# Helical minibinder variants against bovine transgelin-3

Transgelin-3, here from Bos taurus, belongs to the calponin family of actin-associated proteins. The site is largely helical, with a hydrophobic patch beside a run of polar and acidic residues.

Target sequence: MANRGPSYGLSREVQEKIEQKYDADLENKLVDWIILQCAEDIEHPPPGRAHFQKWLMDGTVLCKLINSLYPPGQEPIPKISESKMAFKQMEQISQFLKAAEIYGVRTTDIFQTVDLWEGKDMAAVQRTLMALGSVAVTKDDGCYRGEPSWFHRKAQQNRRGFSEEQLRQGQNVIGLQMGSNKGASQAGMTGYGMPRQIM

Starting binder: NEEARRALRYMQQELAQTQQIRQATIEAMADASGGPGESREELARRKFRHDQEISFLQRHIDEVQEYIRANQ

In silico complex, binder last:
């Protein structure tokens, strides 16, 4: 590619890079894993980015997924509701994101609500789900379902590539985000709620 | 009703948190000197994504507030 990359701050170039990162093969594997992990009668979506987005948008599948990674009675999300109300669906997405961070997903791997709700970055959604599966396999607590070798291989590949990119850029991106983002945006230090407020 | 007010509190918390992260990103951009670490371009991309989230949350906060007022 003779593309010299985007100039600073160009929104169109950023959006194009985001769209280029979506992985259709990974989509199929993530869908299969999520359905197996949840062990519920969850319908398989048609293939495709738009269908994957719509399948996840109301937050119910995501909340079921994170709950399935906990022993019965210890689920982080006590009530999952099917609702057509946008605010309810977004609340459930937010509950999933906070629970994933508490579970051990790094803030750099956690998507923003707009990424899913408006489909602004479905690759980030895939990244969060990959990271969640990788953490789940590593915990070895009997809650993970599926072939652990798949996540081990993908996690090693992603970790190597991510680390090399960080080293090549020189500054510690994780350190910056951990200092600023973790303290400001997450609740893992104080349990399932927001650090500043227990809602 | 109670569900809408609860969702509104989640959105307001997310907005405040994203605004804090955005401010930290702006400060990192000001400190970026072209040395090692995250480039100004990478920081600008993060700021753009935070702006997307902030705009999104503000609009839906307004919609939920309208919903609450209409159902009081």
């Amino acid at each position: 590619m003779a593309n010299r990359g985007p100039s600073y701050g160009l929104s169109r170039e950023v959006q194009e890079k985001i769209e280029q990162k979506y992985d259709a093969d990974l989509e199929n594997k993530l869908v299969d894993w999520i359905i197996l992990q949840c062990a519920e009668d969850i319908e398989h979506p048609p293939p495709g980015r738009a269908h994957f987005q719509k399948w996840l948008m109301d937050g119910t599948v995501l909340c079921k997924l994170i709950n399935s990674l906990y022993p019965p009675g210890q689920e982080p999300i006590p009530k999952i509701s099917e609702s057509k109300m946008a605010f309810k669906q977004m609340e459930q997405i937010s509950q999933f994101l906070k629970a994933a961070e508490i579970y051990g997903v790094r803030t750099t791997d956690i998507f923003q609500t707009v990424d899913l709700w408006e489909g602004k970055d479905m690759a980030a959604v895939q990244r969060t789900l990959m990271a969640l599966g990788s953490v789940a396999v590593t915990k070895d607590d009997g809650c993970y379902r599926g072939e652990p070798s798949w996540f081990h291989r993908k996690a090693q590949q992603n970790r190597r590539g991510f680390s090399e990119e960080q080293l090549r850029q020189g500054q510690n991106v994780i350190g910056l985000q951990m200092g600023s983002n973790k303290g400001a945006s997450q609740a893992g230090m104080t349990g399932y709620g927001m650090p500043r407020q227990i809602m | 009703n109670e569900e809408a007010r609860r969702a509104l509190r989640y959105m307001q918390q997310e907005l405040a948190q994203t605004q804090q992260i955005r401010q930290a990103t702006i400060e990192a951009m000001a400190d970026a000197s072209g040395g090692p670490g995250e480039s100004r371009e990478e920081l600008a991309r993060r700021k753009f994504r935070h702006d997307q989230e902030i705009s999104f949350l503000q609009r839906h906060i307004d919609e939920v507030q309208e919903y609450i007022r209409a159902n009081q």

All structures are modeled, and every ranking is a prediction drawn from those models rather than a measurement.

The 72-residue binder has two helices. The first lays A4, A7 and M11 against target F87. The second sets F56 among target M90, T113, V114, W117 and E118, while binder R49 pairs with target D115 and D121. Mutations are always in the binder, and each mutant is compared with the parent, the best design so far.

## R6→K and R49→Y

This mutant probably ranks worse and is set aside. K6 keeps the salt bridge to target E91. Y49 hydrogen-bonds to target D115 but gives up arginine's salt bridges to D115 and D121, making that lost charge the likelier cost.

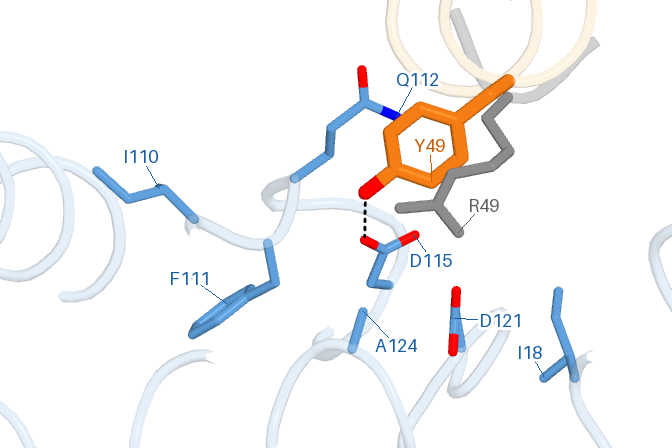
R49→Y near target Q112, D115 and D121, with the old side chain gray, the new one orange and target residues blue. These views use one predicted model apiece and draw its polar contacts as dashes; a bond that most other predictions lack is treated as absent in the text.

## E38→H and H60→N

The ranking is about the same, so the parent stays. Position 38 has no lasting target contact in either form. N60 rests against target M90 as histidine does, suggesting that this contact needs no ring.

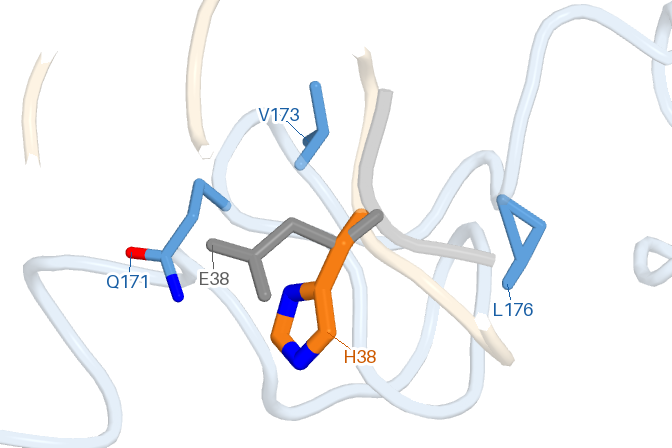
E38→H with target Q171, V173 and L176.

## E53→Q and F56→W

Together these rank far worse. Q53 still hydrogen-bonds to the target V114 backbone, and W56 keeps phenylalanine's neighbors while adding a hydrogen bond to target E118. The contacts do not explain the drop. The binder shifts, perhaps to accommodate the larger ring, but neither mutation is tested alone.

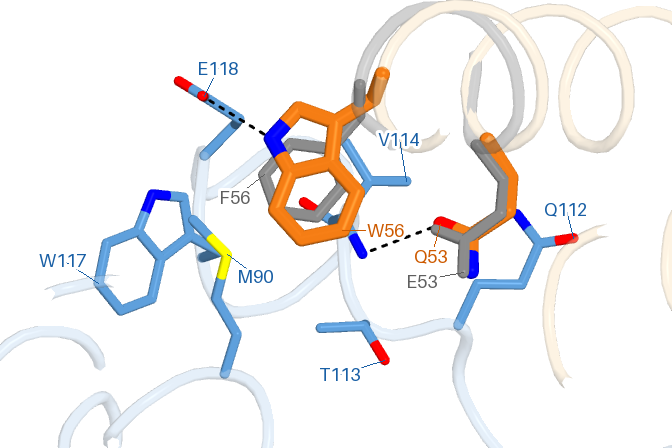
F56→W and E53→Q among target M90, V114, W117 and E118.

## D31→R, G35→A, S39→I and V64→T

This mutant ranks better and becomes the parent. R31 on the first helix now grazes target G170 and I174, and I39 on the second brushes target L167. A35, in the loop between them, has no steady partner, while T64 retains valine's contact with target F87. In the shifted pose, binder E14 gains a hydrogen bond to target T113 and binder R49 meets target I18. No single mutation can take the credit.

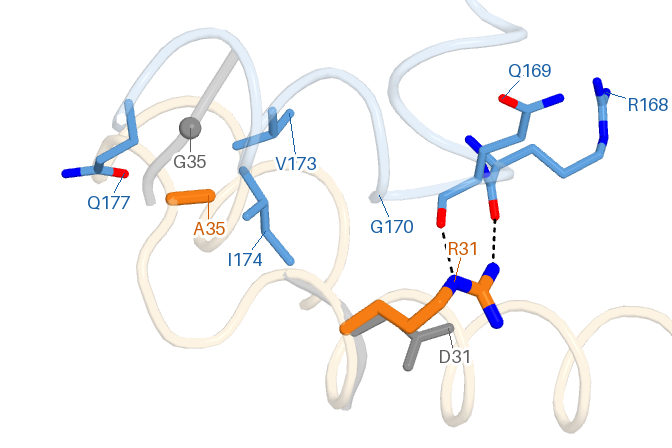
D31→R and G35→A with target Q169, G170 and I174, the old binder overlaid on the new pose.

## E3→K and F56→L

The pair ranks far worse, and the binder cannot be placed reliably. In the parent, E3 only skims the target around K88 and E91, whereas F56 is surrounded by target residues. Losing the aromatic ring is the more plausible cause, though the charge reversal may contribute.

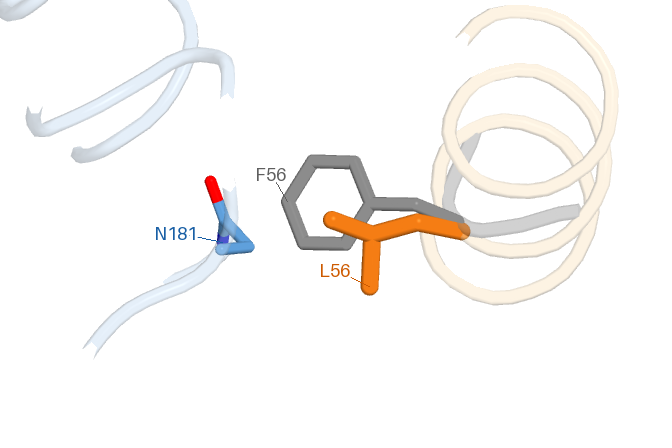
F56→L with target N181, the old binder overlaid on the new pose.

## E42→F and H50→N

These second-helix mutations rank far worse. F42 extends its position's contact from target L167 to G170 and Q171, but N50 loses histidine's hydrogen bond to target Q112. As the pose moves, binder R49 loses its backbone bond to that glutamine and binder M11 leaves target F87. Extra packing at the edge apparently cannot repay these central losses.

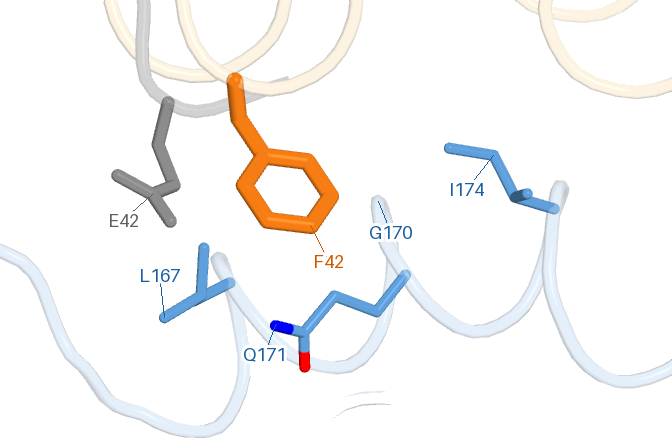
E42→F beside target L167, G170 and Q171.

## E14→D and E53→N

Shortening both side chains ranks worse. D14 trades hydrogen bonds with target S94 and T113 for a salt bridge to R196 and a backbone bond to Q197 in the target's tail. N53 holds the backbone of target V114 but releases that of T113. Aspartate may be too short to reach E14's partners.

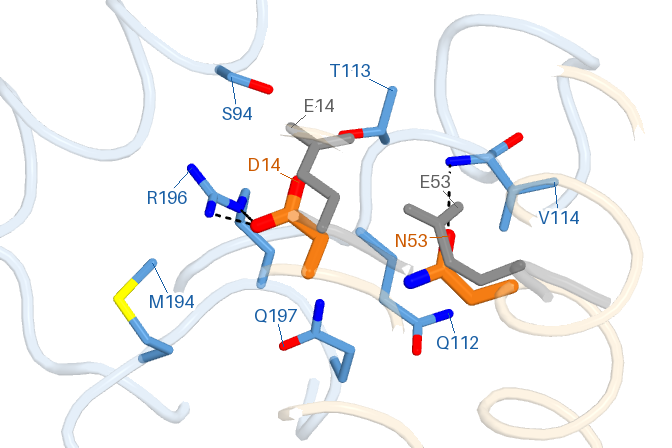
E53→N and E14→D with target S94, T113, V114 and R196.

## Q58→R and T64→A

This combination ranks worse. Q58 has no steady partner, and arginine there lies against target R4, bringing like charges together. A64 loses threonine's contact with target F87, and binder M11 comes away from target F87 and M90. Both repulsion and thinner hydrophobic packing could contribute.

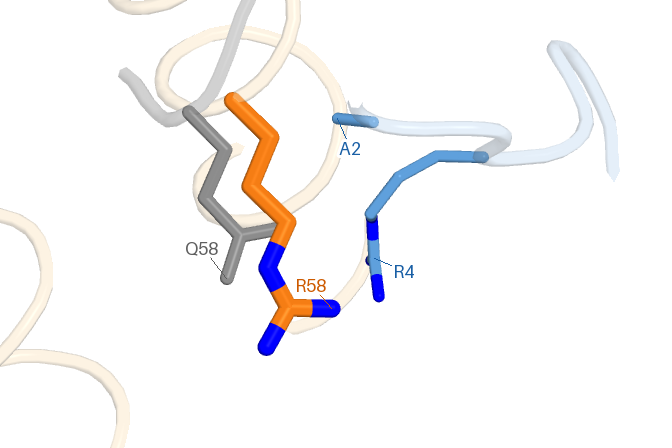
Q58→R near target A2 and R4.

## A7→L, Y10→L, I39→F and T64→Y

The mutant ranks worse than its parent. L7 keeps alanine's partners, F39 spreads across target residues from F162 to Q171, and Y64 adds target M85. L10, however, retains only target E91, where tyrosine also covers S94 and Q95, and binder E14 loses its bond to target T113. Those losses may outweigh the added packing.

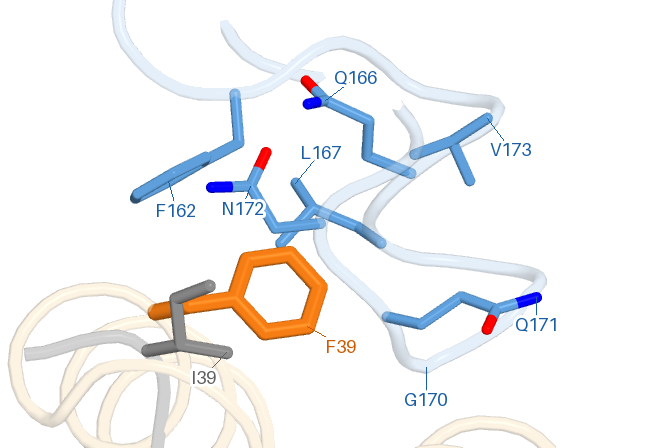
I39→F among target F162, Q166, L167 and Q171.

## A35→G and H60→M

Here the result ranks worse. Position 35 remains without a steady contact, and M60 touches target M90 without histidine's reach to W117. Binder Y10 moves from target S94 toward the target's C-terminus. A more flexible loop or the loss of polarity at 60 might be responsible, but the contacts do not settle it.

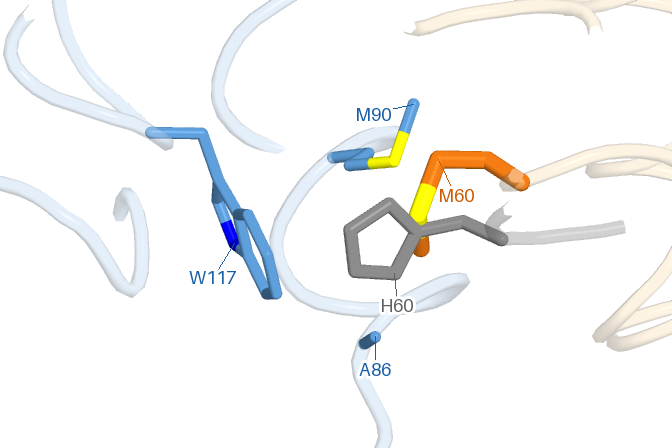
H60→M with target A86, M90 and W117.

## R6→T and E53→N

This pair ranks better and is carried forward. T6 gives up a salt bridge to target E91 but removes a positive charge from beside target K88. N53 again keeps the bond to the target V114 backbone and loses that to T113, while removing a negative charge near an acidic surface. Reduced repulsion is a possible explanation. The result also points toward E14→D as the liability in the earlier mutant containing N53.

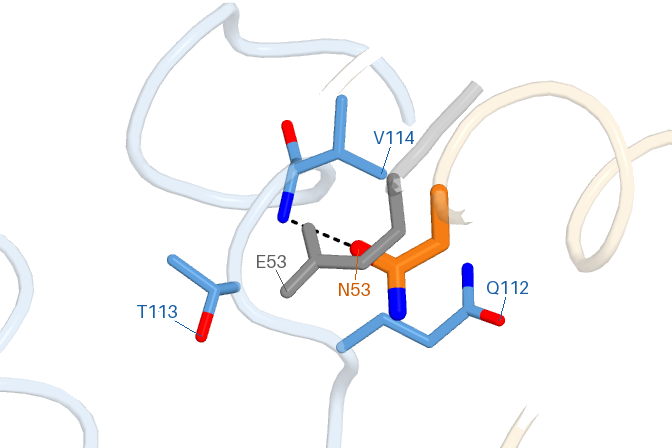
E53→N beside target Q112, T113 and V114.

## I21→N, R46→F, F56→M and T64→V

The set ranks worse. N21 leaves target R196 for the backbone of Q171 and V173, F46 exchanges a salt bridge with target E164 for packing around L167, and V64 sits more fully on target F87. M56 loses target M90, T113 and W117, suggesting that a flexible chain fills this pocket less well than a phenyl ring.

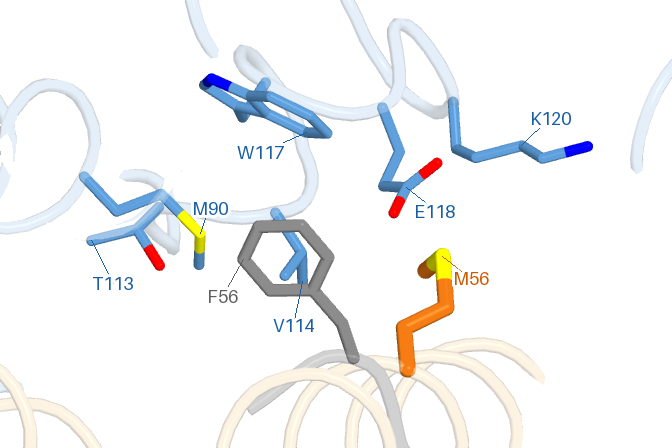
F56→M among target M90, V114, W117 and K120.

## A4→L and Q52→E

With these mutations the binder ranks worse. L4 meets target F87 just as alanine does. E52 forms a salt bridge with target K120 but loses glutamine's hydrogen bond to target Q15, and binder E38 and I39 slip off target F162. The new charge pair seems insufficient compensation.

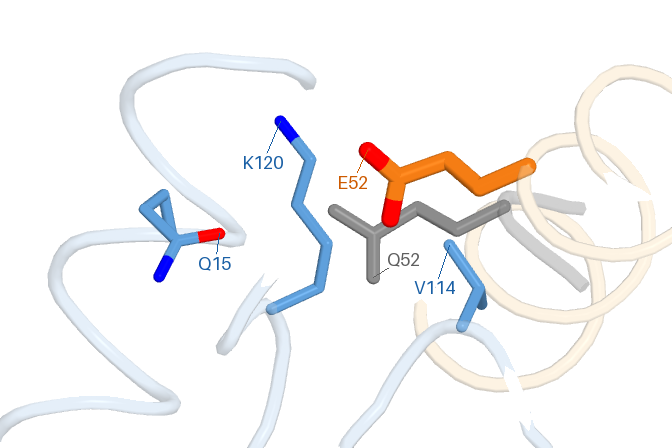
Q52→E with target Q15, V114 and K120.

## I39→P, E42→F, N53→K and F56→W

This mutant ranks far worse, with no dependable pose to inspect. Proline could disturb the second helix where I39 and E42 meet target F162, while lysine and tryptophan could crowd the area around target V114. F42 and W56 have each appeared in a far worse mutant already, though never alone.

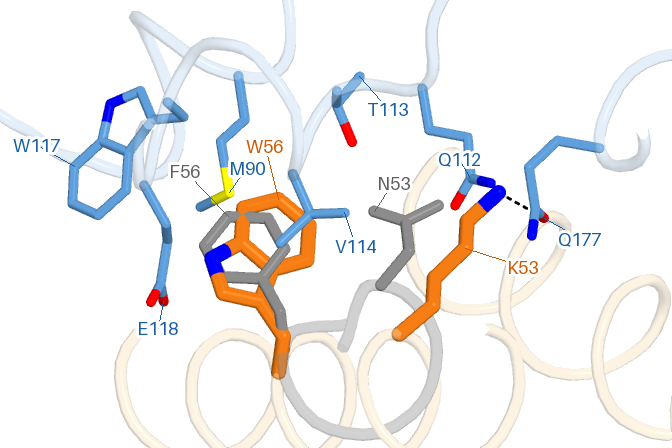
F56→W and N53→K with target M90, Q112, V114 and W117.

## F48→K and R59→S

The double mutant ranks far worse. F48 covers target S11, V14, Q15 and I18, and lysine abandons that helical surface for target G9 and L10. S59 loses arginine's salt bridge to target E118 and finds no replacement. Either loss could matter.

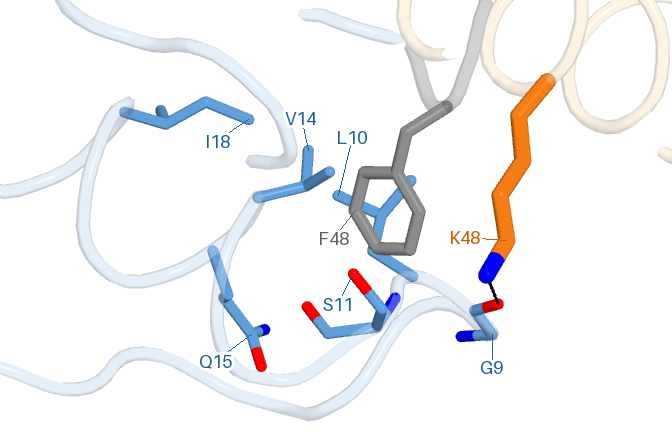
F48→K near target L10, S11, V14 and I18.

## S33→Q and R49→K

This mutant ranks slightly better and takes over as parent. Loop position 33 has no steady contact before or after. K49 preserves both salt bridges to target D115 and D121, despite lying near target R127, so either basic side chain appears to serve. Binder R31 gains packing against target Q169, but the source of the small improvement is unclear.

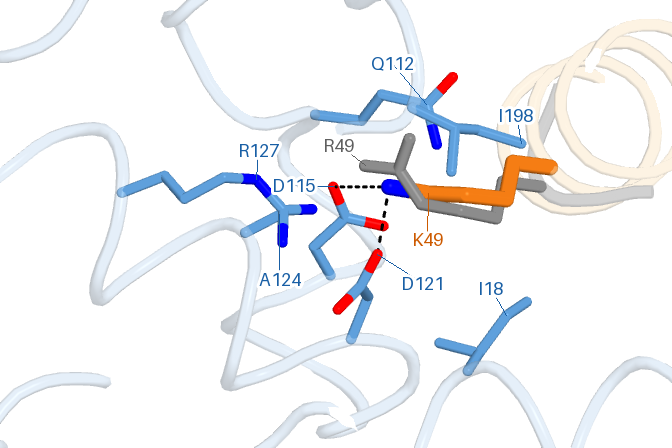
R49→K among target I18, D115, D121 and R127.

## A32→H and G34→I

These rank about level with the parent and are not kept. Where alanine touches target G170, H32 hydrogen-bonds to the target backbone at L167, G170 and Q171. I34 loses glycine's faint contacts, and binder R31 lets go of target R168 and Q169. One set of backbone bonds seems to substitute for another.

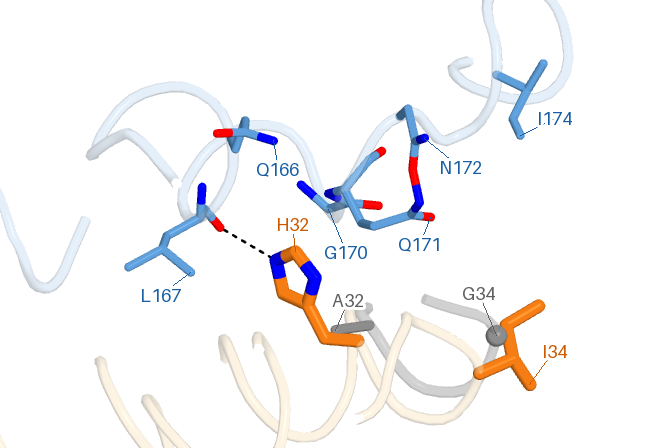
A32→H and G34→I with target L167, G170 and Q171.

## R31→T, K49→D, N53→Y and T64→I

The combination ranks far worse and yields no trustworthy pose. Judging from the parent, D49 would face target D115 and D121 with a repelling charge. Y53 could also crowd target V114, and T31 may fall short of arginine's backbone partners. Position 64 has only a light contact with target F87 to lose.

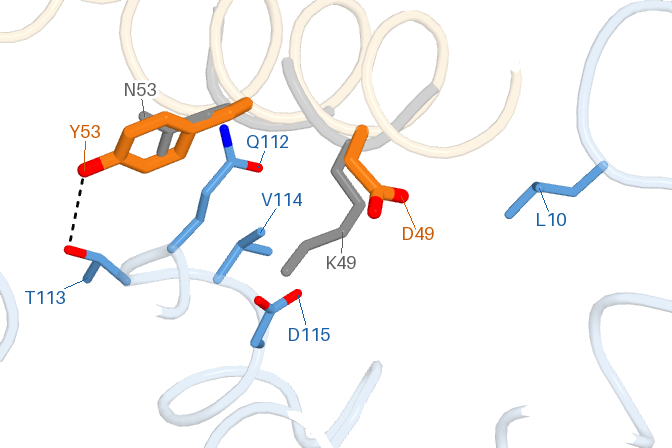
K49→D and N53→Y with target Q112, V114 and D115, the old binder overlaid on the new pose.

## A7→G and H60→Q

The ranking hardly moves, and the parent is retained. G7 only brushes target F87, against which alanine packs. Q60 keeps target M90 but loses W117, suggesting that the latter contact is dispensable, although new contacts between binder E14 and the target's tail may compensate.

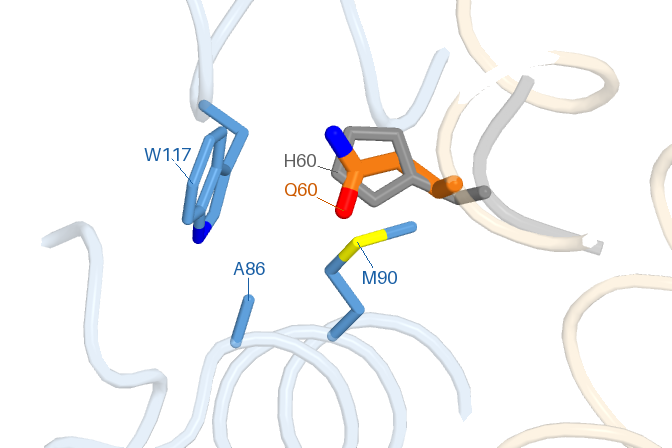
H60→Q near target A86, M90 and W117.

## The resulting design and the target's preferences

The best design is the S33→Q, R49→K mutant, which also inherits R6→T, D31→R, G35→A, S39→I, E53→N and V64→T. It ranks far better than the start, with a confidently predicted interface.

Final binder: NEEARTALRYMQQELAQTQQIRQATIEAMARAQGAPGEIREELARRKFKHDQNISFLQRHIDETQEYIRANQ

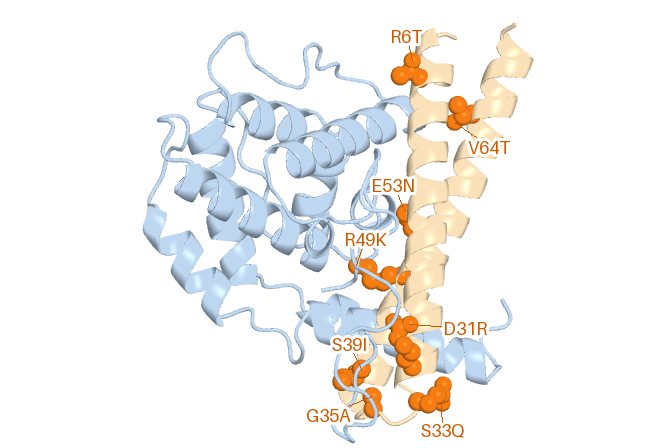
The final complex, with the target pale blue, the binder pale orange and side chains that differ from the start as orange spheres.

Because mutations come in groups, preferences at single positions are inferences. At the center, the predictions favor phenylalanine at binder 56, against target M90, V114 and W117, and lysine or arginine at 49, facing target D115 and D121. They also favor keeping binder F48 on target V14 and I18, and binder R59 paired with target E118.

Around this core, the favored polar residues are binder E14 reaching target T113, N53 on the target V114 backbone, Q52 at target Q15, and histidine at binder 50. Binder A4, A7, M11 and Y67 cover target F87, while binder Y10 lies across target E91, S94 and Q95. Binder 60 appears to accept histidine, asparagine or glutamine, and the region around the connecting loop tolerates several changes.

The predictions argue against replacing F56 with leucine, methionine or tryptophan, removing the positive charge at binder 49, shortening E14, placing lysine or tyrosine at binder 53, or setting an arginine beside target R4. Added contacts at the rim generally fail to offset a disturbed center.